# Editing a nanobody against a Chlorobiales ferredoxin

An arginine stands on a helix of this Chlorobiales ferredoxin, offering a binder a positive charge, a greasy stalk and a backbone to hydrogen-bond with. The binder here is a nanobody (VHH). All structures and binding outcomes below are computed, and none comes from an experiment.

Target: MRFSHHLFTCTNTATCAQYGSEEIQQYLKARLKELKLHREIRANKSGCLDACGFSPVTVIYPEGIWYRITTVEEAEEILRQHILGGKPVERLMVRDLNPHYNFSKEHTTSASGS

Starting nanobody: QVQLVESGGGLVQPRGSLRLSCAASGFTGPIYSYSWYRQAPGKEREMVSTIYPRLGLINYSDSVKGRFTISRDNAKNTVYLHMNSLKPEDTAVYYCNALDLYVDPWGQGTQVTVSS

Folding the sequences together gives this model.
């Protein structure tokens, strides 16, 4: 693949949380440039990803992992742990959008609760 | 507490060599990158080299490419900067920086002086 990771953040003005999601995408783009990773890792705006019920939404390839990212702190966590560290941030994943992902037991909601 | 300690600086002749070390301690999780920066008197701090272990990437500034090499010792949680063909322009305080999940700690710096 051309990029080791490719991030798509929905910024569709009609259906997504455009002001929140646009800030998230711009943060990721700027942060990748600061880290001098922008030729290896790409963060794009996208149109509708057919996931607007879960806005603001970002998908990361090649894994195809879907996140709801609502703050720049969450975006930074995903950048560090998932992109730089190789371990998806399971608590930020949208479960309905990741039906084939094998969630770890530490993030399952068991009958013992939490 | 998270700590980075640089060592190995000193006075060296032009075209000489030096090895800087940065020992990391107190980190509770993986370290996602190590960087060397430097700051000469009257100048802004500038990136020298960064290593991203999981991605398998190493970046160098143009001014040091081909002369400096960054490397790691995973067992000792230590990163090195091997500096060859040193020039008076390399005179600076050299700083180690790391990224883990929560913080971007900096070391106190080590002085490198290349005589003119």
């Amino acid at each position: 693949m051309r990029f080791s990771h490719h991030l798509f953040t929905c910024t569709n003005t009609a259906t997504c949380a455009q002001y929140g999601s646009e800030e998230i995408q711009q943060y990721l783009k700027a942060r990748l440039k600061e880290l001098k990773l922008h030729r290896e890792i790409r963060a794009n705006k996208s149109g509708c990803l057919d996931a607007c019920g879960f806005s603001p939404v970002t998908v990361i390839y090649p894994e195809g992992i879907w996140y709801r990212i609502t703050t720049v702190e969450e975006a930074e966590e995903i950048l560090r742990q998932h992109i730089l560290g190789g371990k998806p941030v399971e608590r930020l994943m949208v479960r309905d959008l990741n039906p084939h992902y094998n969630f770890s037991k530490e993030h399952t909601t068991s009958a013992s609760g939490s | 507490q998270v700590q980075l300690v640089e060592s190995g600086g000193g006075l060296v002749q032009p075209r000489g060599s030096l090895r800087l070390s940065c020992a990391a301690s107190g980190f509770t999780g993986p370290i996602y990158s190590y960087s060397w920066y430097r700051q000469a008197p009257g100048k802004e701090r500038e990136m020298v080299s960064t290593i991203y272990p999981r991605l398998g990437l190493i970046n160098y500034s143009d001014s040091v490419k081909g002369r400096f090499t960054i490397s790691r010792d995973n067992a000792k949680n230590t990163v090195y900067l091997h500096m060859n063909s040193l020039k008076p322009e390399d005179t600076a305080v050299y700083y180690c920086n790391a990224l883990d999940l929560y913080v971007d700690p900096w070391g106190q710096g080590t002085q490198v002086t290349v005589s003119s």

Numbering runs sequentially along each chain, without an antibody scheme. That arginine is the target's Arg80, and the site also includes Leu84 and Gly85 nearby and the stretch from Leu35 to Ile41. Every edit is made to the nanobody, and "the template" means the best design so far.

## Trial 1: Y32L + V103I

Tyr32 in CDR1 rests on the target's Arg80, Gln81, Leu84 and Gly85, while Val103 in CDR3 only grazes Arg80. The pair is predicted to strengthen binding and enters the template. Leu32 keeps to Arg80 and Leu84, and Ile103 makes a backbone hydrogen bond to Arg80. The loops may sit better on the helix, though either edit could be responsible.

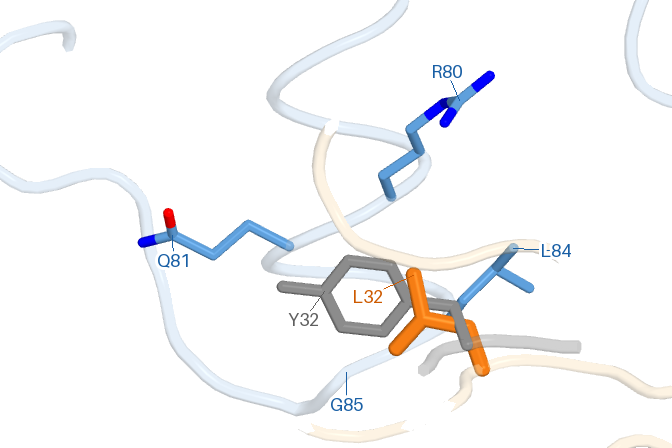
Y32L beside target Arg80, Gln81, Leu84 and Gly85, with the old side chain gray, the new one orange and the target blue. Only one of the repeated predictions is pictured each time, with dashes for its possible hydrogen bonds; only those that persist from model to model count as bonds in the text.

## Trial 2: L32N + D100S + L101F

Leu32 touches the target's Arg80 and Leu84. In CDR3, Asp100 has a backbone hydrogen bond to Arg80, and Leu101 lies against Arg80 and Gln81. This variant is expected to be a much weaker binder. Asn32 bonds to Arg80's backbone, Ser100 keeps its backbone bond and Phe101 reaches Gly85, but nanobody Asp104 loses its salt bridge to target Arg31. Removing nonpolar surface and a negative charge near Arg80 could both cost something.

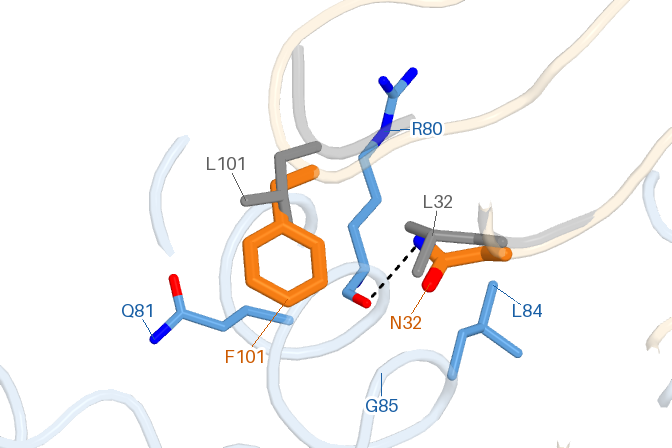
L101F and L32N with target Arg80, Gln81, Leu84 and Gly85.

## Trial 3: L32W

The leucine against the target's Arg80 and Leu84 becomes tryptophan. The edit is predicted to weaken binding sharply. Trp32 hydrogen-bonds to Arg80's backbone and covers Leu84 and Gly85, so the contacts do not explain the drop.

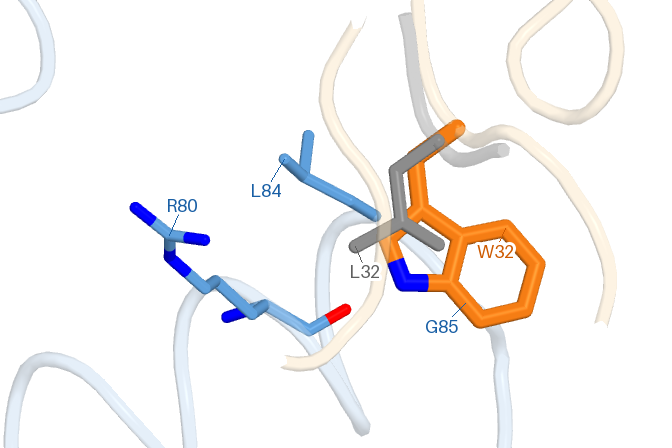
L32W with target Arg80, Leu84 and Gly85.

## Trial 4: N59Y

Asn59 in CDR2 hydrogen-bonds to the backbone of target Lys36. Tyrosine here is predicted to strengthen binding, and it joins the template. Tyr59 packs against Lys36 instead, and a ring along lysine's hydrocarbon chain is plausibly worth more than the old bond. The gain comes despite Asp104 losing its bridge to target Arg31.

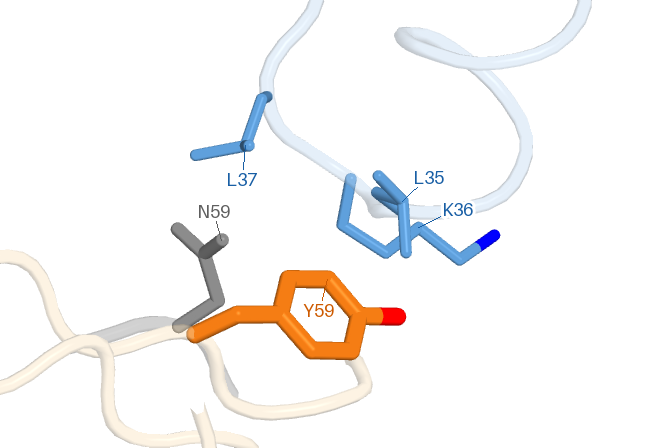
N59Y with target Leu35, Lys36 and Leu37.

## Trial 5: Y59F + D100F + L101R

Tyr59 lies on the target's Lys36, Asp100 bonds through its backbone to Arg80, and Leu101 touches Gln81. A far weaker binder is expected. Phe59 contacts Lys36 and Leu37 and Phe100 retains the backbone bond, but Arg101 only skims Arg80 and Gln81. Removing an acid and adding a positive charge beside Arg80 is one likely problem.

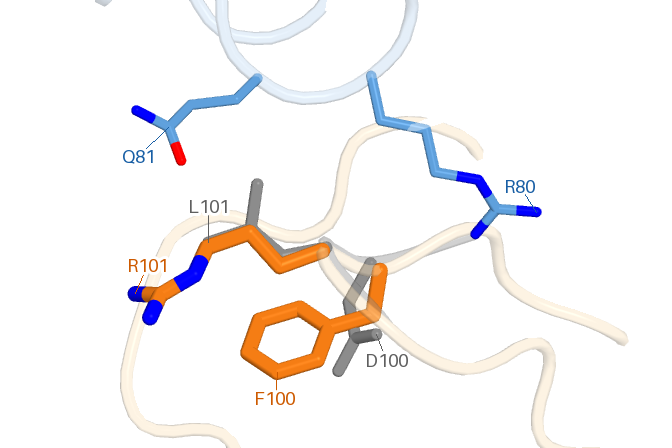
L101R and D100F with target Arg80 and Gln81.

## Trial 6: R54I + Y59N + L99N

Arg54 in CDR2 rests on the target's Gly85 and Gly86, and Tyr59 on Lys36. Leu99 in CDR3 lightly brushes Arg31, Leu35, Arg80 and Leu84. Together these edits are predicted to weaken binding severely. No reliable bound arrangement emerges, so there are no contacts to interpret, though Y59N does undo the previous gain.

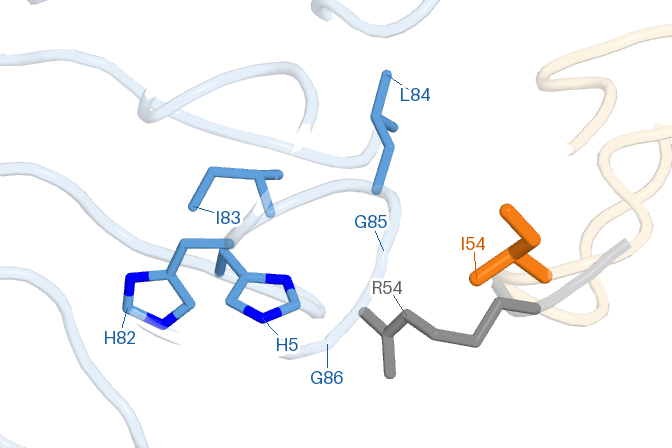
R54I with target Ile83, Leu84, Gly85 and Gly86.

## Trial 7: L32G + L99P

Both leucines face the target's Arg80 and Leu84, Leu99 only loosely. The result is expected to be a much weaker binder. Neither replacement holds a consistent contact, Asp100 and Ile103 lose their backbone bonds to Arg80, and Leu101 leaves Gln81. Glycine removes a packing side chain, and proline may distort CDR3.

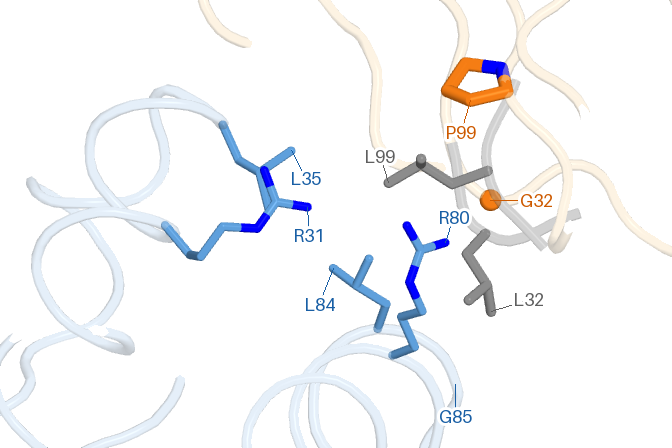
L99P and L32G with target Arg31, Leu35, Arg80 and Leu84.

## Trial 8: Y52K + L57N + Y59T

In CDR2, Tyr52 bonds to the backbone of target Leu35 and touches Leu37 and Leu84, Leu57 meets Glu40, and Tyr59 meets Lys36. The set is predicted to weaken binding greatly. The nanobody's placement becomes too uncertain to read, perhaps because so much of CDR2's hydrophobic surface goes at once.

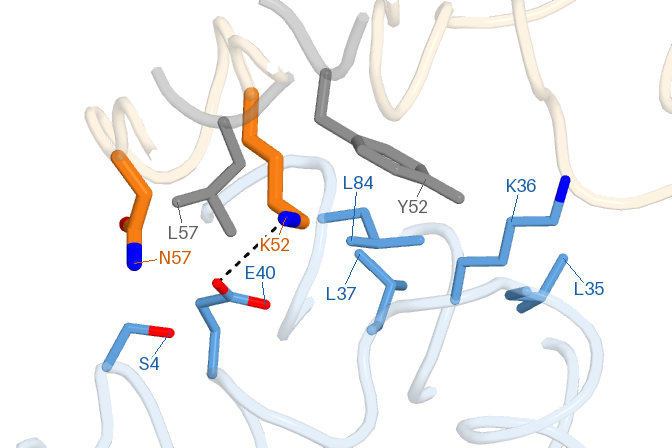
Y52K and L57N with target Leu35, Leu37, Glu40 and Leu84.

## Trial 9: R54S + Y59E + L99W

Arg54 covers the target's Gly85 and Gly86, Tyr59 lies along Lys36, and Leu99 sits loosely near Arg80. Again, a much weaker binder is expected. Ser54 hardly reaches the target, Glu59 touches Lys36 and forms a salt bridge with Arg39, and Trp99 presses on Arg31, Leu35, Arg80 and Leu84. Lost packing at 54, the missing ring at 59 or crowding at 99 might outweigh these additions.

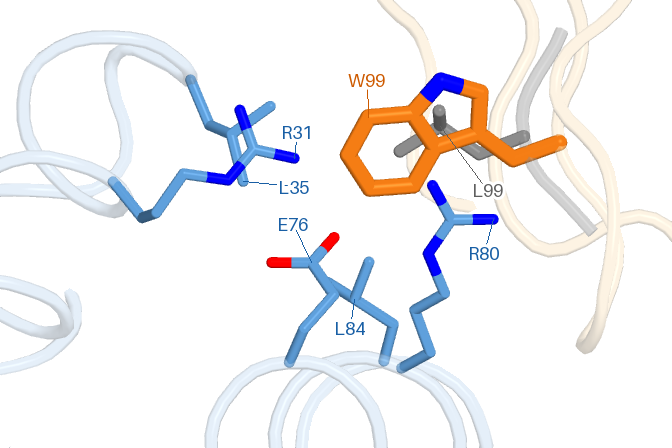
L99W with target Arg31, Leu35, Arg80 and Leu84.

## Trial 10: L32Y + Y59N + D104E

Leu32 contacts the target's Arg80 and Leu84, Tyr59 contacts Lys36, and Asp104 in CDR3 forms a salt bridge with Arg80. These edits are predicted to weaken binding. Tyr32 and Asn59 recover their starting contacts, while Glu104 pairs with Arg31 instead. The reversions probably surrender earlier gains, which leaves the longer acid's effect unclear.

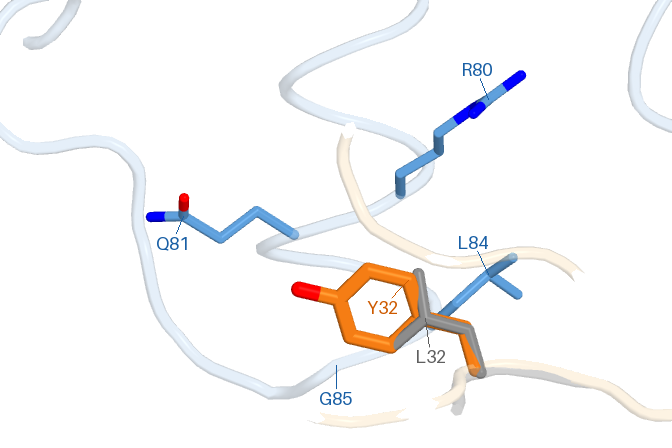
L32Y with target Arg80, Gln81, Leu84 and Gly85.

## Trial 11: R54K + L101Y

Arg54 sits over the target's Gly85 and Gly86, and Leu101 against Gln81. Predicted binding is essentially unchanged, so the template stays. Lys54 and Tyr101 keep the same partners, and nanobody Leu55 picks up target Leu84. Both positions seem to allow some variety.

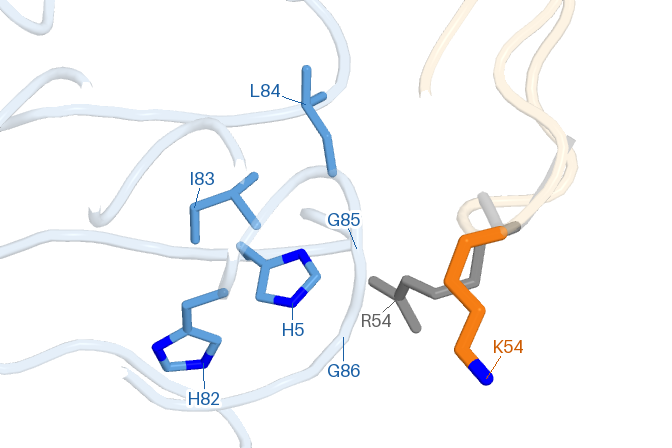
R54K with target Leu84, Gly85 and Gly86.

## Trial 12: Y52T + R54H

Tyr52 bonds to the backbone of target Leu35 and touches Leu37 and Leu84, while Arg54 covers Gly85 and Gly86. The variant is expected to bind about as well as the template and is not kept. Thr52 retains only Leu37, but His54 and Leu55 reach Leu84, and Leu57 gains Leu37 and Ile41. The neighbors may be compensating for the missing ring.

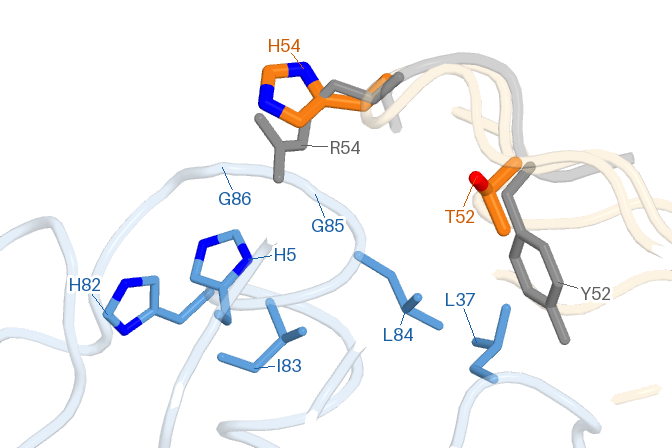
R54H and Y52T with target Leu37, Leu84, Gly85 and Gly86.

## Trial 13: L57Y + L99D

Leu57 touches the target's Glu40, and Leu99 grazes Arg31, Leu35, Arg80 and Leu84. The pair is predicted to weaken binding substantially. Tyr57 adds Leu37, and Asp99 forms a salt bridge with Arg80, but Ile103 and Asp104 lose their bonds to that arginine. The new acid may disrupt CDR3's existing hold.

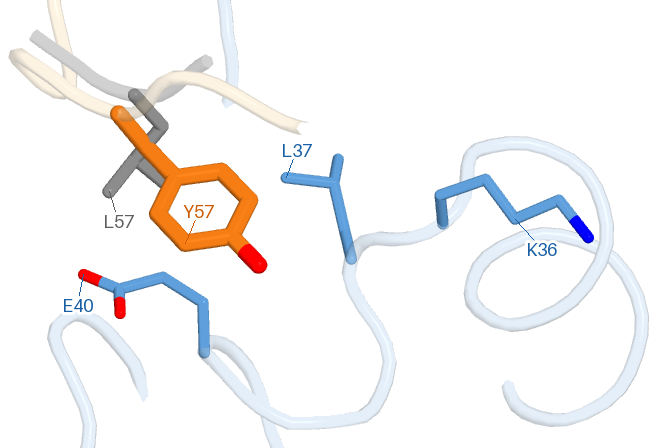
L57Y with target Lys36, Leu37 and Glu40.

## Trial 14: R54F + L57I + L99M

Arg54 rests on the target's Gly85 and Gly86, Leu57 on Glu40, and Leu99 loosely near Arg80. This design is expected to be a stronger binder and becomes the template. Phe54 lies on Gly85, Ile57 spans Leu37 and Glu40, Met99 settles against Arg80, and Leu55 gains Leu84. Glycine leaves room for a ring, and flexible methionine may suit arginine's stalk, but no edit can be credited alone.

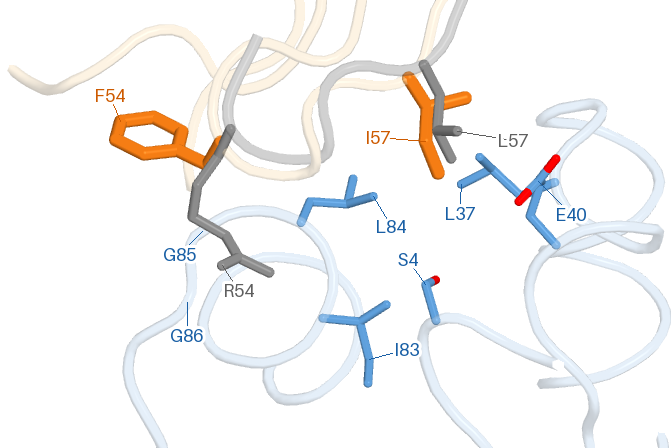
R54F and L57I with target Leu37, Glu40, Leu84 and Gly85.

## Trial 15: L32W + L101Q

Leu32 touches the target's Arg80 and Leu84, and Leu101 touches Arg80 and Gln81. Little change in binding is predicted, and the template stands. Trp32 adds Gly85, while Gln101 hydrogen-bonds to the backbones of Glu77 and Gln81. Given trial 3, tryptophan's effect apparently depends on its surroundings, whether Gln101 or the newer template.

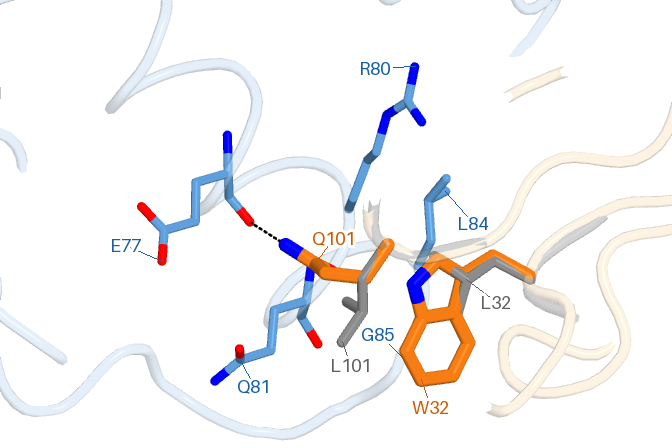
L32W and L101Q with target Glu77, Arg80, Gln81 and Leu84.

## Trial 16: I57Y

Ile57 lies against the target's Leu37 and Glu40. With tyrosine, predicted binding stays about level, so isoleucine remains. Tyr57 keeps both partners, and Phe54 gains Leu84 and Gly86 as Leu55 leaves Leu84. This tolerance points toward L99D as the trouble in trial 13, although the template was different then.

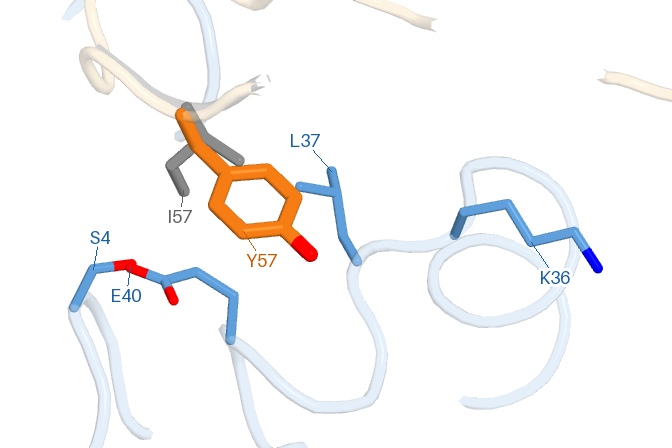
I57Y with target Lys36, Leu37 and Glu40.

## Trial 17: L32E + Y52I

Leu32 contacts the target's Arg80 and Leu84, while Tyr52 bonds to Leu35's backbone and touches Leu37 and Leu84. The outcome is expected to be a weaker binder. Glu32 keeps only Leu84 and makes no bridge to Arg80, Ile52 lacks the hydrogen bond, and Leu55 and Ile57 leave Leu37. The lost packing may outweigh Phe54's added contacts and Asp104's regained bridge to target Arg31.

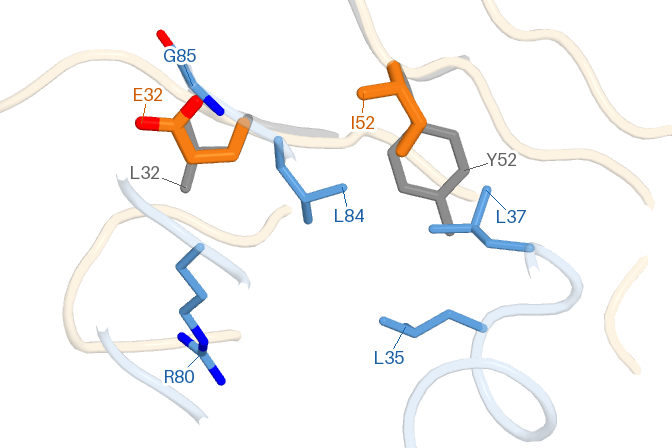
Y52I and L32E with target Leu35, Leu37, Arg80 and Leu84.

## What this target wants

The best design comes from trial 14 and carries Y32L + R54F + L57I + N59Y + L99M + V103I. It is expected to be a much stronger binder than the start, and its interface is modelled with confidence.

Final nanobody: QVQLVESGGGLVQPRGSLRLSCAASGFTGPILSYSWYRQAPGKEREMVSTIYPFLGIIYYSDSVKGRFTISRDNAKNTVYLHMNSLKPEDTAVYYCNAMDLYIDPWGQGTQVTVSS

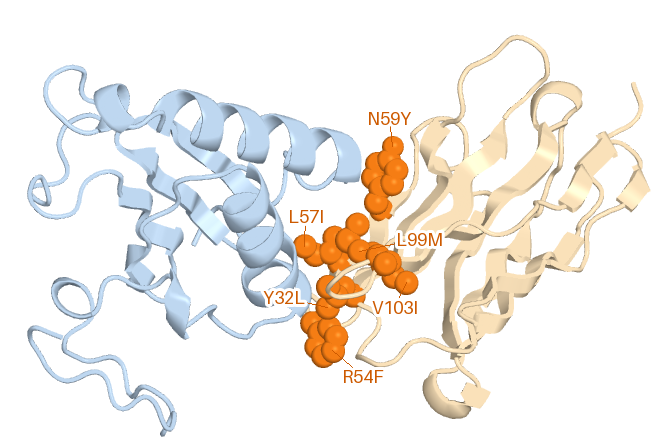
The final complex, with the target pale blue, the nanobody pale orange and side chains that differ from the start as orange spheres.

The predictions favor surrounding the target's Arg80 with nonpolar packing from Leu32, Met99 and Leu101, backbone hydrogen bonds from Asp100 and Ile103, and a salt bridge from Asp104. In CDR2 they favor a hydrophobic face, with Tyr52, Leu55 and Ile57 around target Leu37, Phe54 over Gly85, and Tyr59 along Lys36. That last tyrosine is the only gain traced to a single edit. Positions 54, 57 and 101 appear to tolerate some substitution.

The predictions argue against glycine or polar residues at 32, asparagine, aspartate, proline or tryptophan at 99, and stripping CDR2 of its hydrophobic side chains, though all were tested in combinations. Tryptophan at 32 is risky. An added salt bridge or hydrogen bond is no guarantee of stronger predicted binding here, especially if it disturbs CDR3's hold on Arg80.